# Nanobody variants against endoribonuclease YbeY

The target was endoribonuclease YbeY from the Parcubacteria group: MRTRSVEVRNTTRTKFPRIPFESIARKILGSHYELSLVICGDARARSLNRKYRKKGYATNVLSFPLTKNDGEIFLNMRAAEREAKKYNVSLRTRLMFLFIHACLHLKGVRHGPKMELLEQKTLKQFI

The starting nanobody, numbered sequentially along the chain, was: EVQLVESGGGVVQPGGSLRLSCAASGFPISYFPTAWYRQAAGIERELIASITVDGNTNYVDSVKGRFTISRDNSENTMYLQMNSLRAEDTGLYYCARLNSLTFEPAYWGQGTLVTVSS

In silico complex, binder last:
Amino acid sequence: MRTRSVEVRNTTRTKFPRIPFESIARKILGSHYELSLVICGDARARSLNRKYRKKGYATNVLSFPLTKNDGEIFLNMRAAEREAKKYNVSLRTRLMFLFIHACLHLKGVRHGPKMELLEQKTLKQFI
Amino acid sequence: EVQLVESGGGVVQPGGSLRLSCAASGFPISYFPTAWYRQAAGIERELIASITVDGNTNYVDSVKGRFTISRDNSENTMYLQMNSLRAEDTGLYYCARLNSLTFEPAYWGQGTLVTVSS
């Protein structure tokens, strides 16, 4: 059995801000969830979005439930950078938001007012 | 239930000032990006000022230096301080809660009328 943690792999050449991925994932997914986080760019995000969501654009984040206690998140650093600039938020805040969003999807929370409130409530606890 | 209620509109002379308020209920105002929009007669609402969860503000060029967006988390209220008002500032002013993923407006208030007349 793997240690319950977030395994982070940065496949980009870009450094990114310190983010409490384990604390966030534990809060949302629980202490028994094993999460793989891949920091990627547009090419990987586009390829995955086309294959699994049938959309041709480079999305900002994708989440894949592998088992009920195991999952994977692909976080597009390039999309996060563009959105942080466009929306005038720090890169750290935008990356945390996208990660929280992906974790809630892995937990099975559907889009809607409940998810929106949970996203922001969680974000405020870490910024 | 998310609710936004604007107030503070009125008639003012050019060069005058007004402060608009947007009282929020059903959510903490500090949790979401929020914005002010303006609608002149016969045109679509235009974004004029916004404030992010980080507290960063944005303004369109036509209001920079004259308008200030702010919020008071203890009152759960967003404000728009409008100074040096011009005739072209006349219109309906709406507050909105923005979607945190897309920053598109998701919830609106009813609007408050600002008339700048000489």

All structures and outcomes were computed rather than measured, with each effect judged by comparing predicted interfaces.

1. The first variant carried N56S and T57Y in CDR2, and computed binding went down relative to the start. Ser56 still lay against the target's Asn88 and hydrogen-bonded to its backbone, and Tyr57 kept the main-chain bond that Thr57 had made to that residue. Elsewhere, the binder's Asn58 lost its hydrogen bond to Asn88, while its Tyr31 picked up target Leu117. These small shifts offered no clear cause, and the start remained the running best.

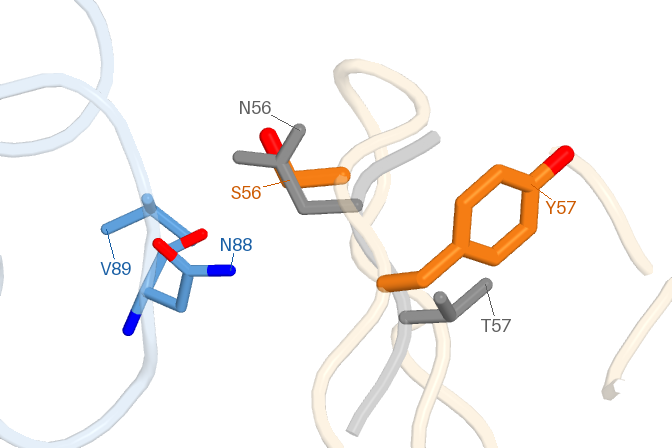
N56S and T57Y beside target Asn88 and Val89, with old side chains in gray, new ones in orange and target residues in blue. Throughout, dashed lines are the polar contacts of just the one model drawn; some don't hold up in repeat predictions, and the text doesn't count them.

2. With Y31T in CDR1 and T52F in CDR2, computed binding went down sharply. Tyr31 had rested against Gln120, Lys121 and Lys124 on a target helix, and Thr52 against Val89 in a target loop. The variant could not be placed reliably on the target. Threonine may have been too short to cover those long helical side chains, or phenylalanine too bulky for the space beside Val89.

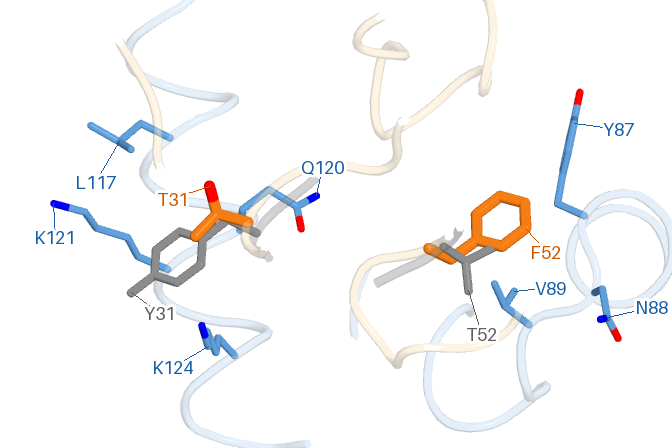
Y31T and T52F, shown with target residues including Val89, Gln120, Lys121 and Lys124.

3. Pairing D54G in CDR2 with T102L in CDR3 sent computed binding far down. Asp54 had hydrogen-bonded to the target's Thr93 and the backbone of its Ser90, while the main chain of Thr102 had bonded to target Tyr87. No trustworthy complex emerged. Glycine has no side chain to accept hydrogen bonds, which made it the more obvious suspect, although the leucine may also have contributed.

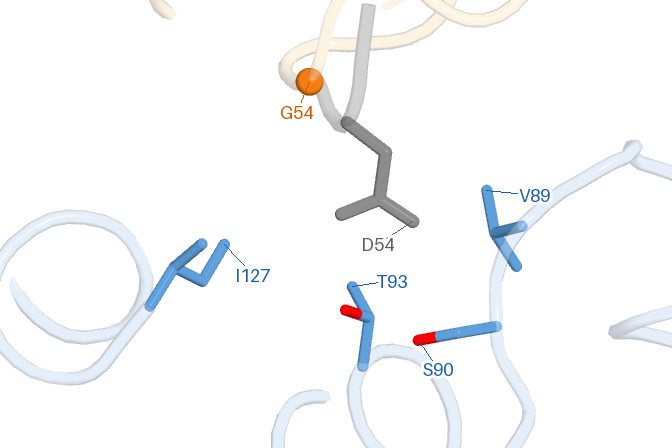
D54G next to target Val89, Ser90, Thr93 and Ile127.

4. The CDR3 substitutions S100L and F103V brought computed binding down. Leu100 kept the main-chain bond to target Arg94 and the contact with Phe97, but traded the serine's hydrogen bond to Gln120 for packing against Glu119 and Gln120. Val103 met target Tyr87, as the phenylalanine had. The binder's Thr52 and Asp54 gained contacts with target Asn88 and Val89, respectively, and its Tyr31 lost Lys121. The added packing did not translate into a better interface.

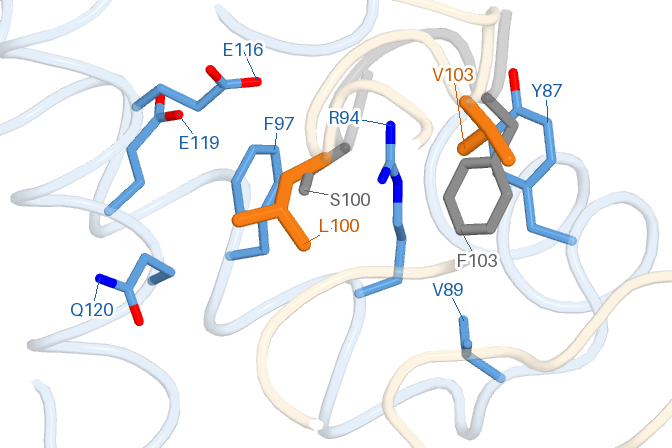
S100L and F103V among target Tyr87, Arg94, Phe97, Glu119 and Gln120.

5. At the same positions, S100P and F103N made computed binding go up by a wide margin. Pro100 retained the main-chain bond to target Arg94 and set its ring against Phe97 and Gln120, while Asn103 stayed against target Tyr87. The backbone of the binder's Tyr31 gained a hydrogen bond to Gln120, and its Thr52 and Asp54 made the same additional contacts as in variant 4. Proline restricts the backbone and may have held CDR3 in a shape suited to the site, though its share could not be separated from the asparagine's. Both substitutions entered the running best.

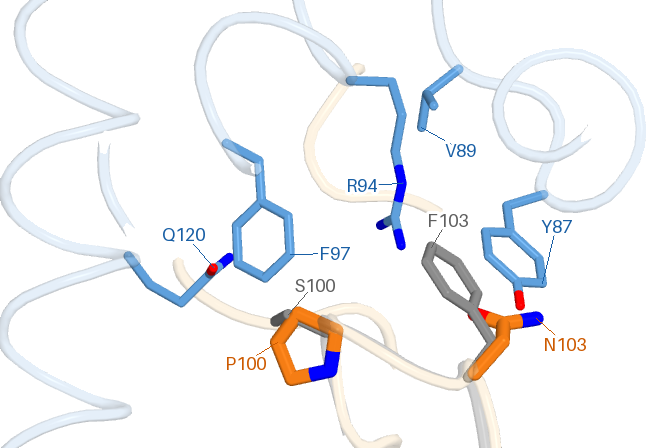
S100P and F103N with target Tyr87, Val89, Arg94, Phe97 and Gln120.

6. When N56I in CDR2 was combined with L101I in CDR3, computed binding went down steeply. Asn56 had hydrogen-bonded to the backbone of target Asn88, and Leu101 had leaned on target Phe97 while its main chain bonded to Arg94. The new binding mode was too uncertain to read. Isoleucine removed a polar group at 56 and moved the branch point closer to the backbone at 101, and either could have spoiled the fit.

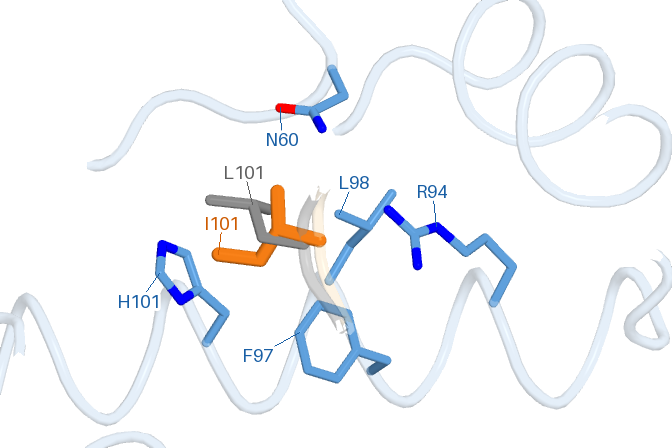
L101I near target Asn60, Arg94, Phe97, Leu98 and His101.

7. F32L in CDR1 came with Y107I in CDR3, and computed binding went a long way down. Phe32 had covered Glu116, Leu117 and Gln120 on the target helix, whereas Tyr107 had only grazed target Pro113 and Glu116. The prediction did not settle on a dependable arrangement. Both positions lost an aromatic ring, and the closer engagement of Phe32 suggested that its ring was the costlier loss.

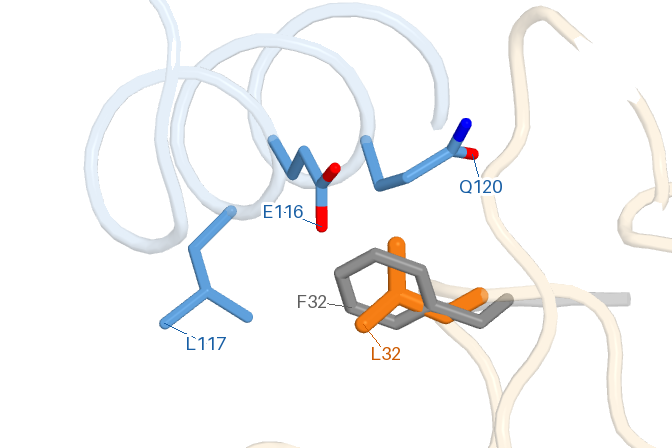
F32L facing target Glu116, Leu117 and Gln120.

8. With P100V and Y107E, both in CDR3, computed binding went down heavily. Val100 reproduced the proline's contacts with target Arg94, Phe97 and Gln120, and Glu107 gave up only the tyrosine's light touch on target Pro113 and Glu116. The contacts therefore explained little. The loop may have missed the stiffness of proline, or the new carboxylate may have been unfavorable near the acidic Glu116.

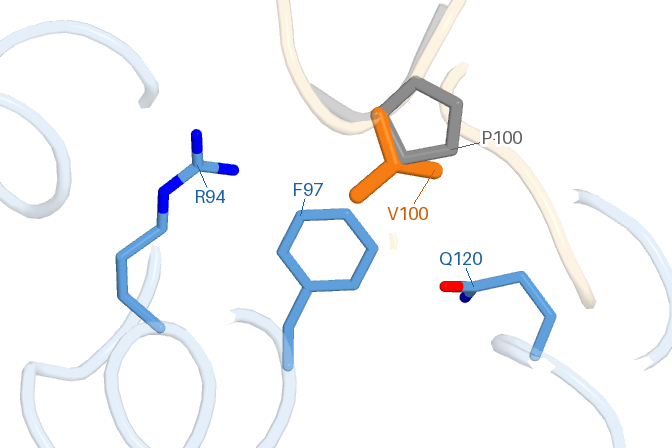
P100V beside target Arg94, Phe97 and Gln120.

9. The CDR2 pair V53T and N58D drove computed binding far down. Val53 had sat loosely by a largely nonpolar target patch that included Val89, Leu123 and Ile127. Thr53 was also loose and no longer reached Val89 or Ile127. Asp58 merely brushed target Asn88, where the asparagine had packed and hydrogen-bonded. A hydroxyl facing the nonpolar patch, or a new charge beside Asn88, could have cost hydration with little in return.

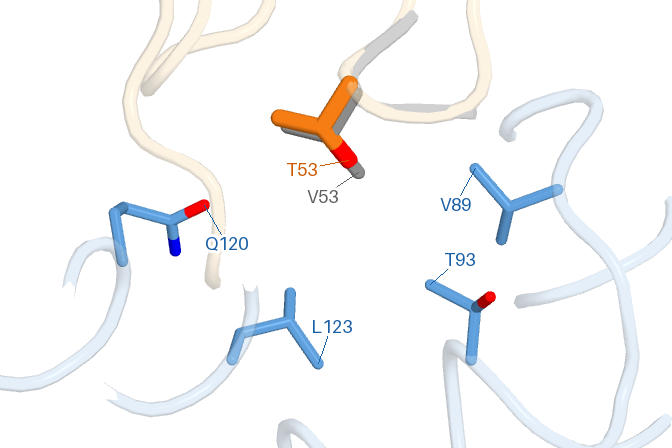
V53T with target Val89, Thr93, Gln120 and Leu123.

10. For S30D in CDR1 together with V53L in CDR2, computed binding went down. Asp30 turned a glancing contact with target Lys124 into a salt bridge. Leu53, though larger than valine, remained in only marginal contact and lost touch with target Lys124 and Ile127. Exposed salt bridges often yield little because water competes for both charges, and leucine's shape may not have suited the patch.

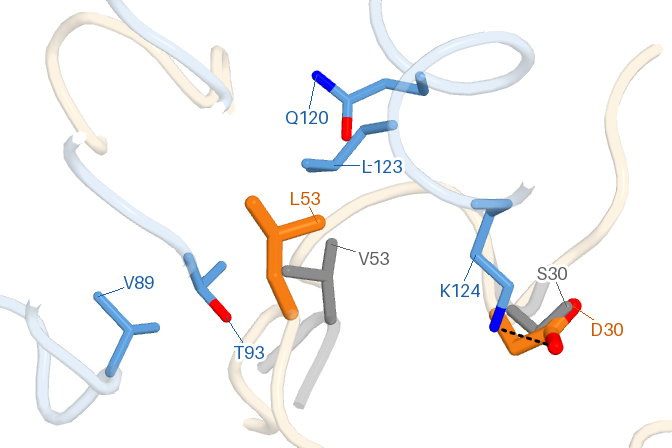
V53L and S30D near target Val89, Thr93, Leu123 and Lys124.

11. N56H and N58S in CDR2 left computed binding essentially unchanged. His56 kept the hydrogen bond to the backbone of target Asn88 but no longer packed against that residue. The shorter Ser58 lost the asparagine's hydrogen bond and only skimmed Asn88. Close side-chain packing there thus seemed dispensable, unless the two substitutions offset each other. The running best stayed as it was.

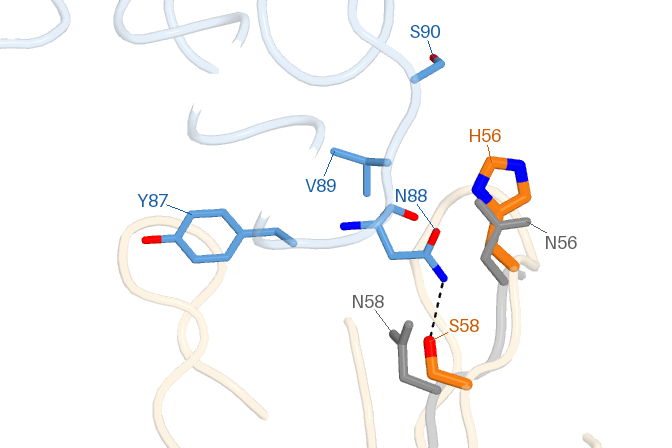
N56H and N58S along target Tyr87, Asn88, Val89 and Ser90.

12. After D54S in CDR2 and L101R in CDR3, computed binding went down sharply. Asp54 had contacted target Val89 and bonded to Ser90 and Thr93, and Leu101 had lain against target Phe97. The variant had no reliable placement, so its contacts were unknown. Serine may have been too short to replace the carboxylate's bonds, while arginine would have brought positive charge to a nonpolar spot near the target's own Arg94.

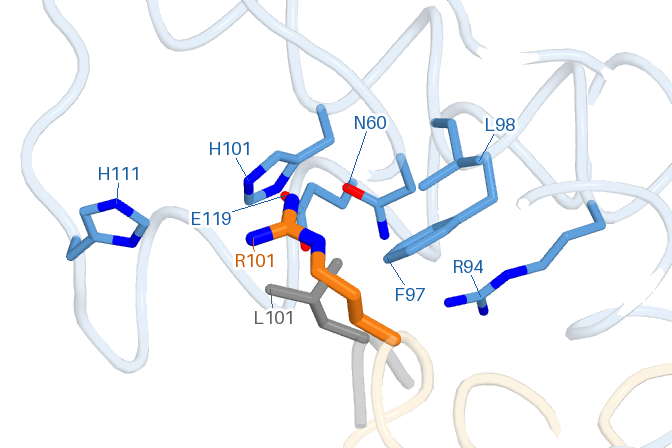
L101R, with the variant laid onto the earlier design's pose, among target Arg94, Phe97, Leu98 and His101.

13. Combining F32L and L101I took computed binding far down. The original side chains had supplied nonpolar contact, Phe32 with target Glu116, Leu117 and Gln120, and Leu101 with target Phe97. No credible binding orientation was found, just as when each substitution had appeared with another partner. Neither was tried alone, but the pattern suggested that these positions needed a particular shape as well as hydrophobicity.

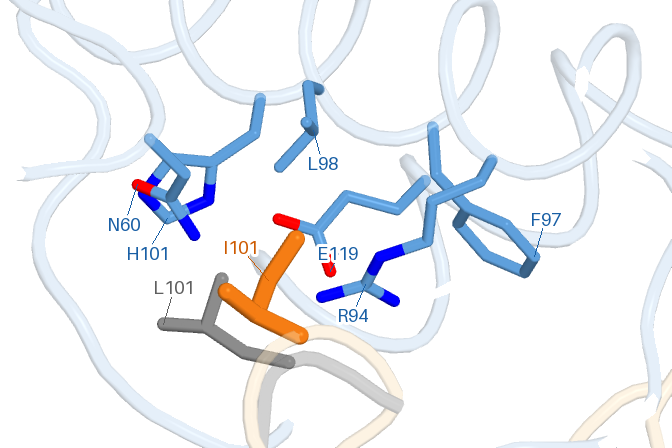
L101I with target Arg94, Phe97, Leu98, His101 and Glu119.

14. With the adjacent CDR2 substitutions V53I and D54E, computed binding went up. Where valine had made only fleeting contact, Ile53 settled against target Leu123, Lys124 and Ile127, and its main chain hydrogen-bonded to Lys124. Glu54 preserved the aspartate's interactions with target Val89, Ser90 and Thr93 and added a bond to the Ser90 side chain. The binder's Asn56 stopped packing against target Asn88. Each new side chain was a carbon longer with the same chemistry, which probably closed small gaps. This variant became the running best.

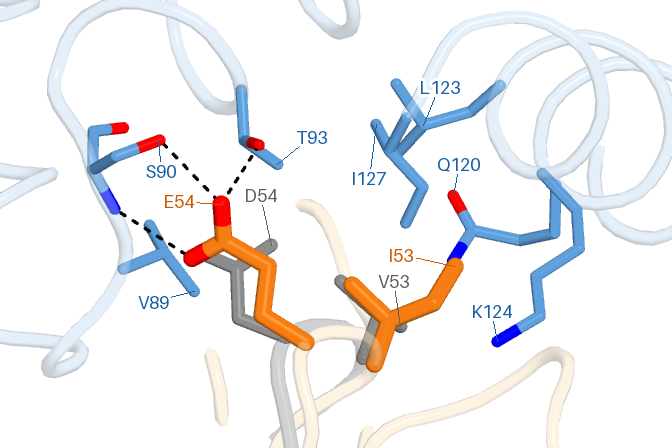
D54E and V53I beside target Val89, Ser90, Thr93, Leu123, Lys124 and Ile127.

15. E54D and P100S restored two starting residues, and computed binding went down a great deal. Asp54 lost the bond to the side chain of target Ser90, and the binder's Ile53 lost its main-chain bond to target Lys124. Ser100 regained its hydrogen bond to target Gln120, and the binder's Asn56 again lay against Asn88, but these did not compensate. The result fitted a role for glutamate's reach, proline's rigidity or both.

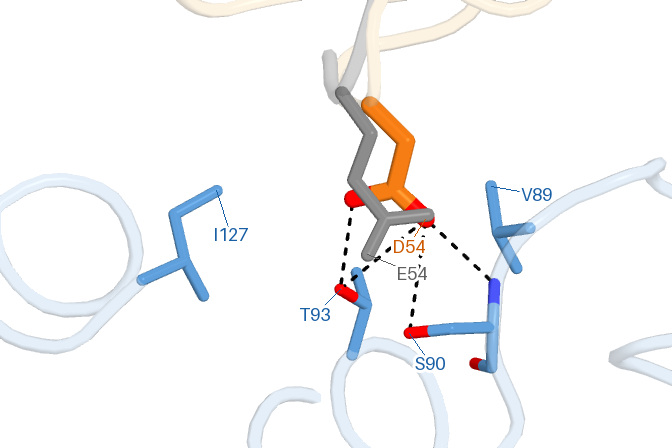
E54D next to target Val89, Ser90, Thr93 and Ile127.

16. In CDR1, S30F and F32L pushed computed binding steeply down. Phe30 did no more than brush target Lys124, as the serine had. Leu32 held on to target Gln120 but lost Glu116 and Leu117. Leucine apparently could not span the helix surface as the flat ring did, a reading consistent with variants 7 and 13.

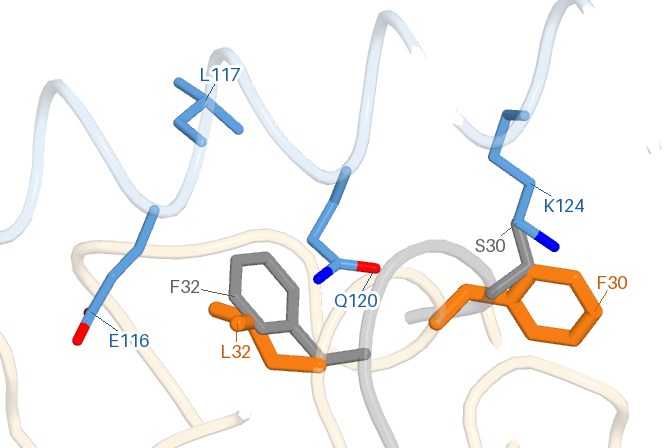
F32L and S30F with target Glu116, Leu117, Gln120 and Lys124.

17. G55D and N58S were made in CDR2, and computed binding went up. Neither Gly55 nor Asp55 had a persistent contact with the target, and Ser58 replaced the asparagine's packing and hydrogen bond with a faint touch on target Asn88. The contacts did not account for the gain. An effect on loop conformation or overall charge was possible, but could not be assigned to either substitution. Both were carried forward.

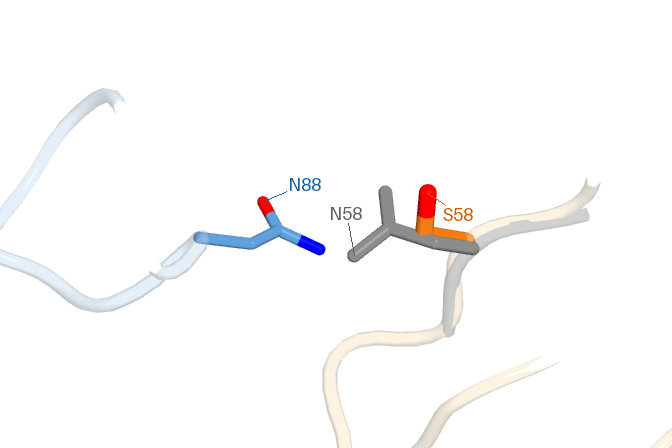
N58S beside target Asn88.

Variant 17 was the best design overall. It differed from the start by V53I, D54E, G55D, N58S, S100P and F103N, its interface was predicted with confidence, and its computed binding was far higher.

Its sequence was: EVQLVESGGGVVQPGGSLRLSCAASGFPISYFPTAWYRQAAGIERELIASITIEDNTSYVDSVKGRFTISRDNSENTMYLQMNSLRAEDTGLYYCARLNPLTNEPAYWGQGTLVTVSS

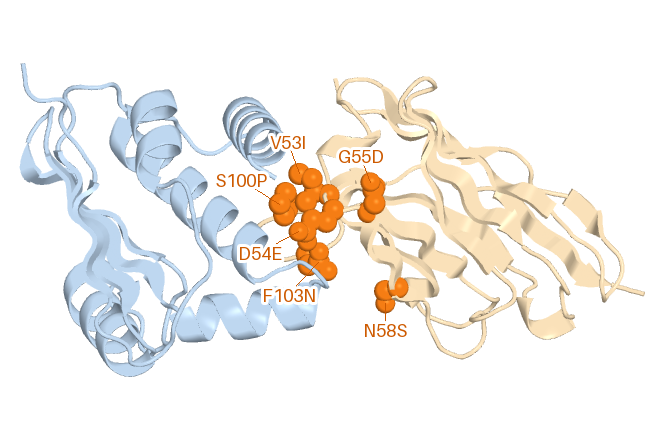
The whole final complex, with the target in pale blue, the binder in pale orange and side chains that differ from the start as orange spheres.

The predictions favored a binder that engaged this target with all three CDRs, although paired substitutions left each single-position preference an inference. In CDR1, they favored aromatic Tyr31 and Phe32 across the target helix from Glu116 to Lys124. In CDR3, they favored a rigid Pro100 and a nonpolar Leu101 against target Phe97, with both main chains bonded to Arg94. The binder's Arg97, never varied, formed a salt bridge with target Glu116. Its Thr102 and Asn103 met target Tyr87, with no need for a ring at 103.

In CDR2, the preferred residues were a small Thr52 by target Val89, a hydrophobic Ile53 against target Leu123 and Ile127, and an acidic Glu54 long enough to bond to the side chains of target Ser90 and Thr93. The binder's Asn56 and the backbone of its Thr57 held target Asn88, with Asp55 and Ser58 accommodated nearby.

The predictions argued against variants that removed the CDR1 rings, enlarged residue 52, put threonine or leucine at 53, shortened residue 54, or replaced Pro100, Leu101 or Tyr107. Added bulk or an extra salt bridge did not ensure higher computed binding, which seemed to depend more on side-chain shape, reach and loop conformation.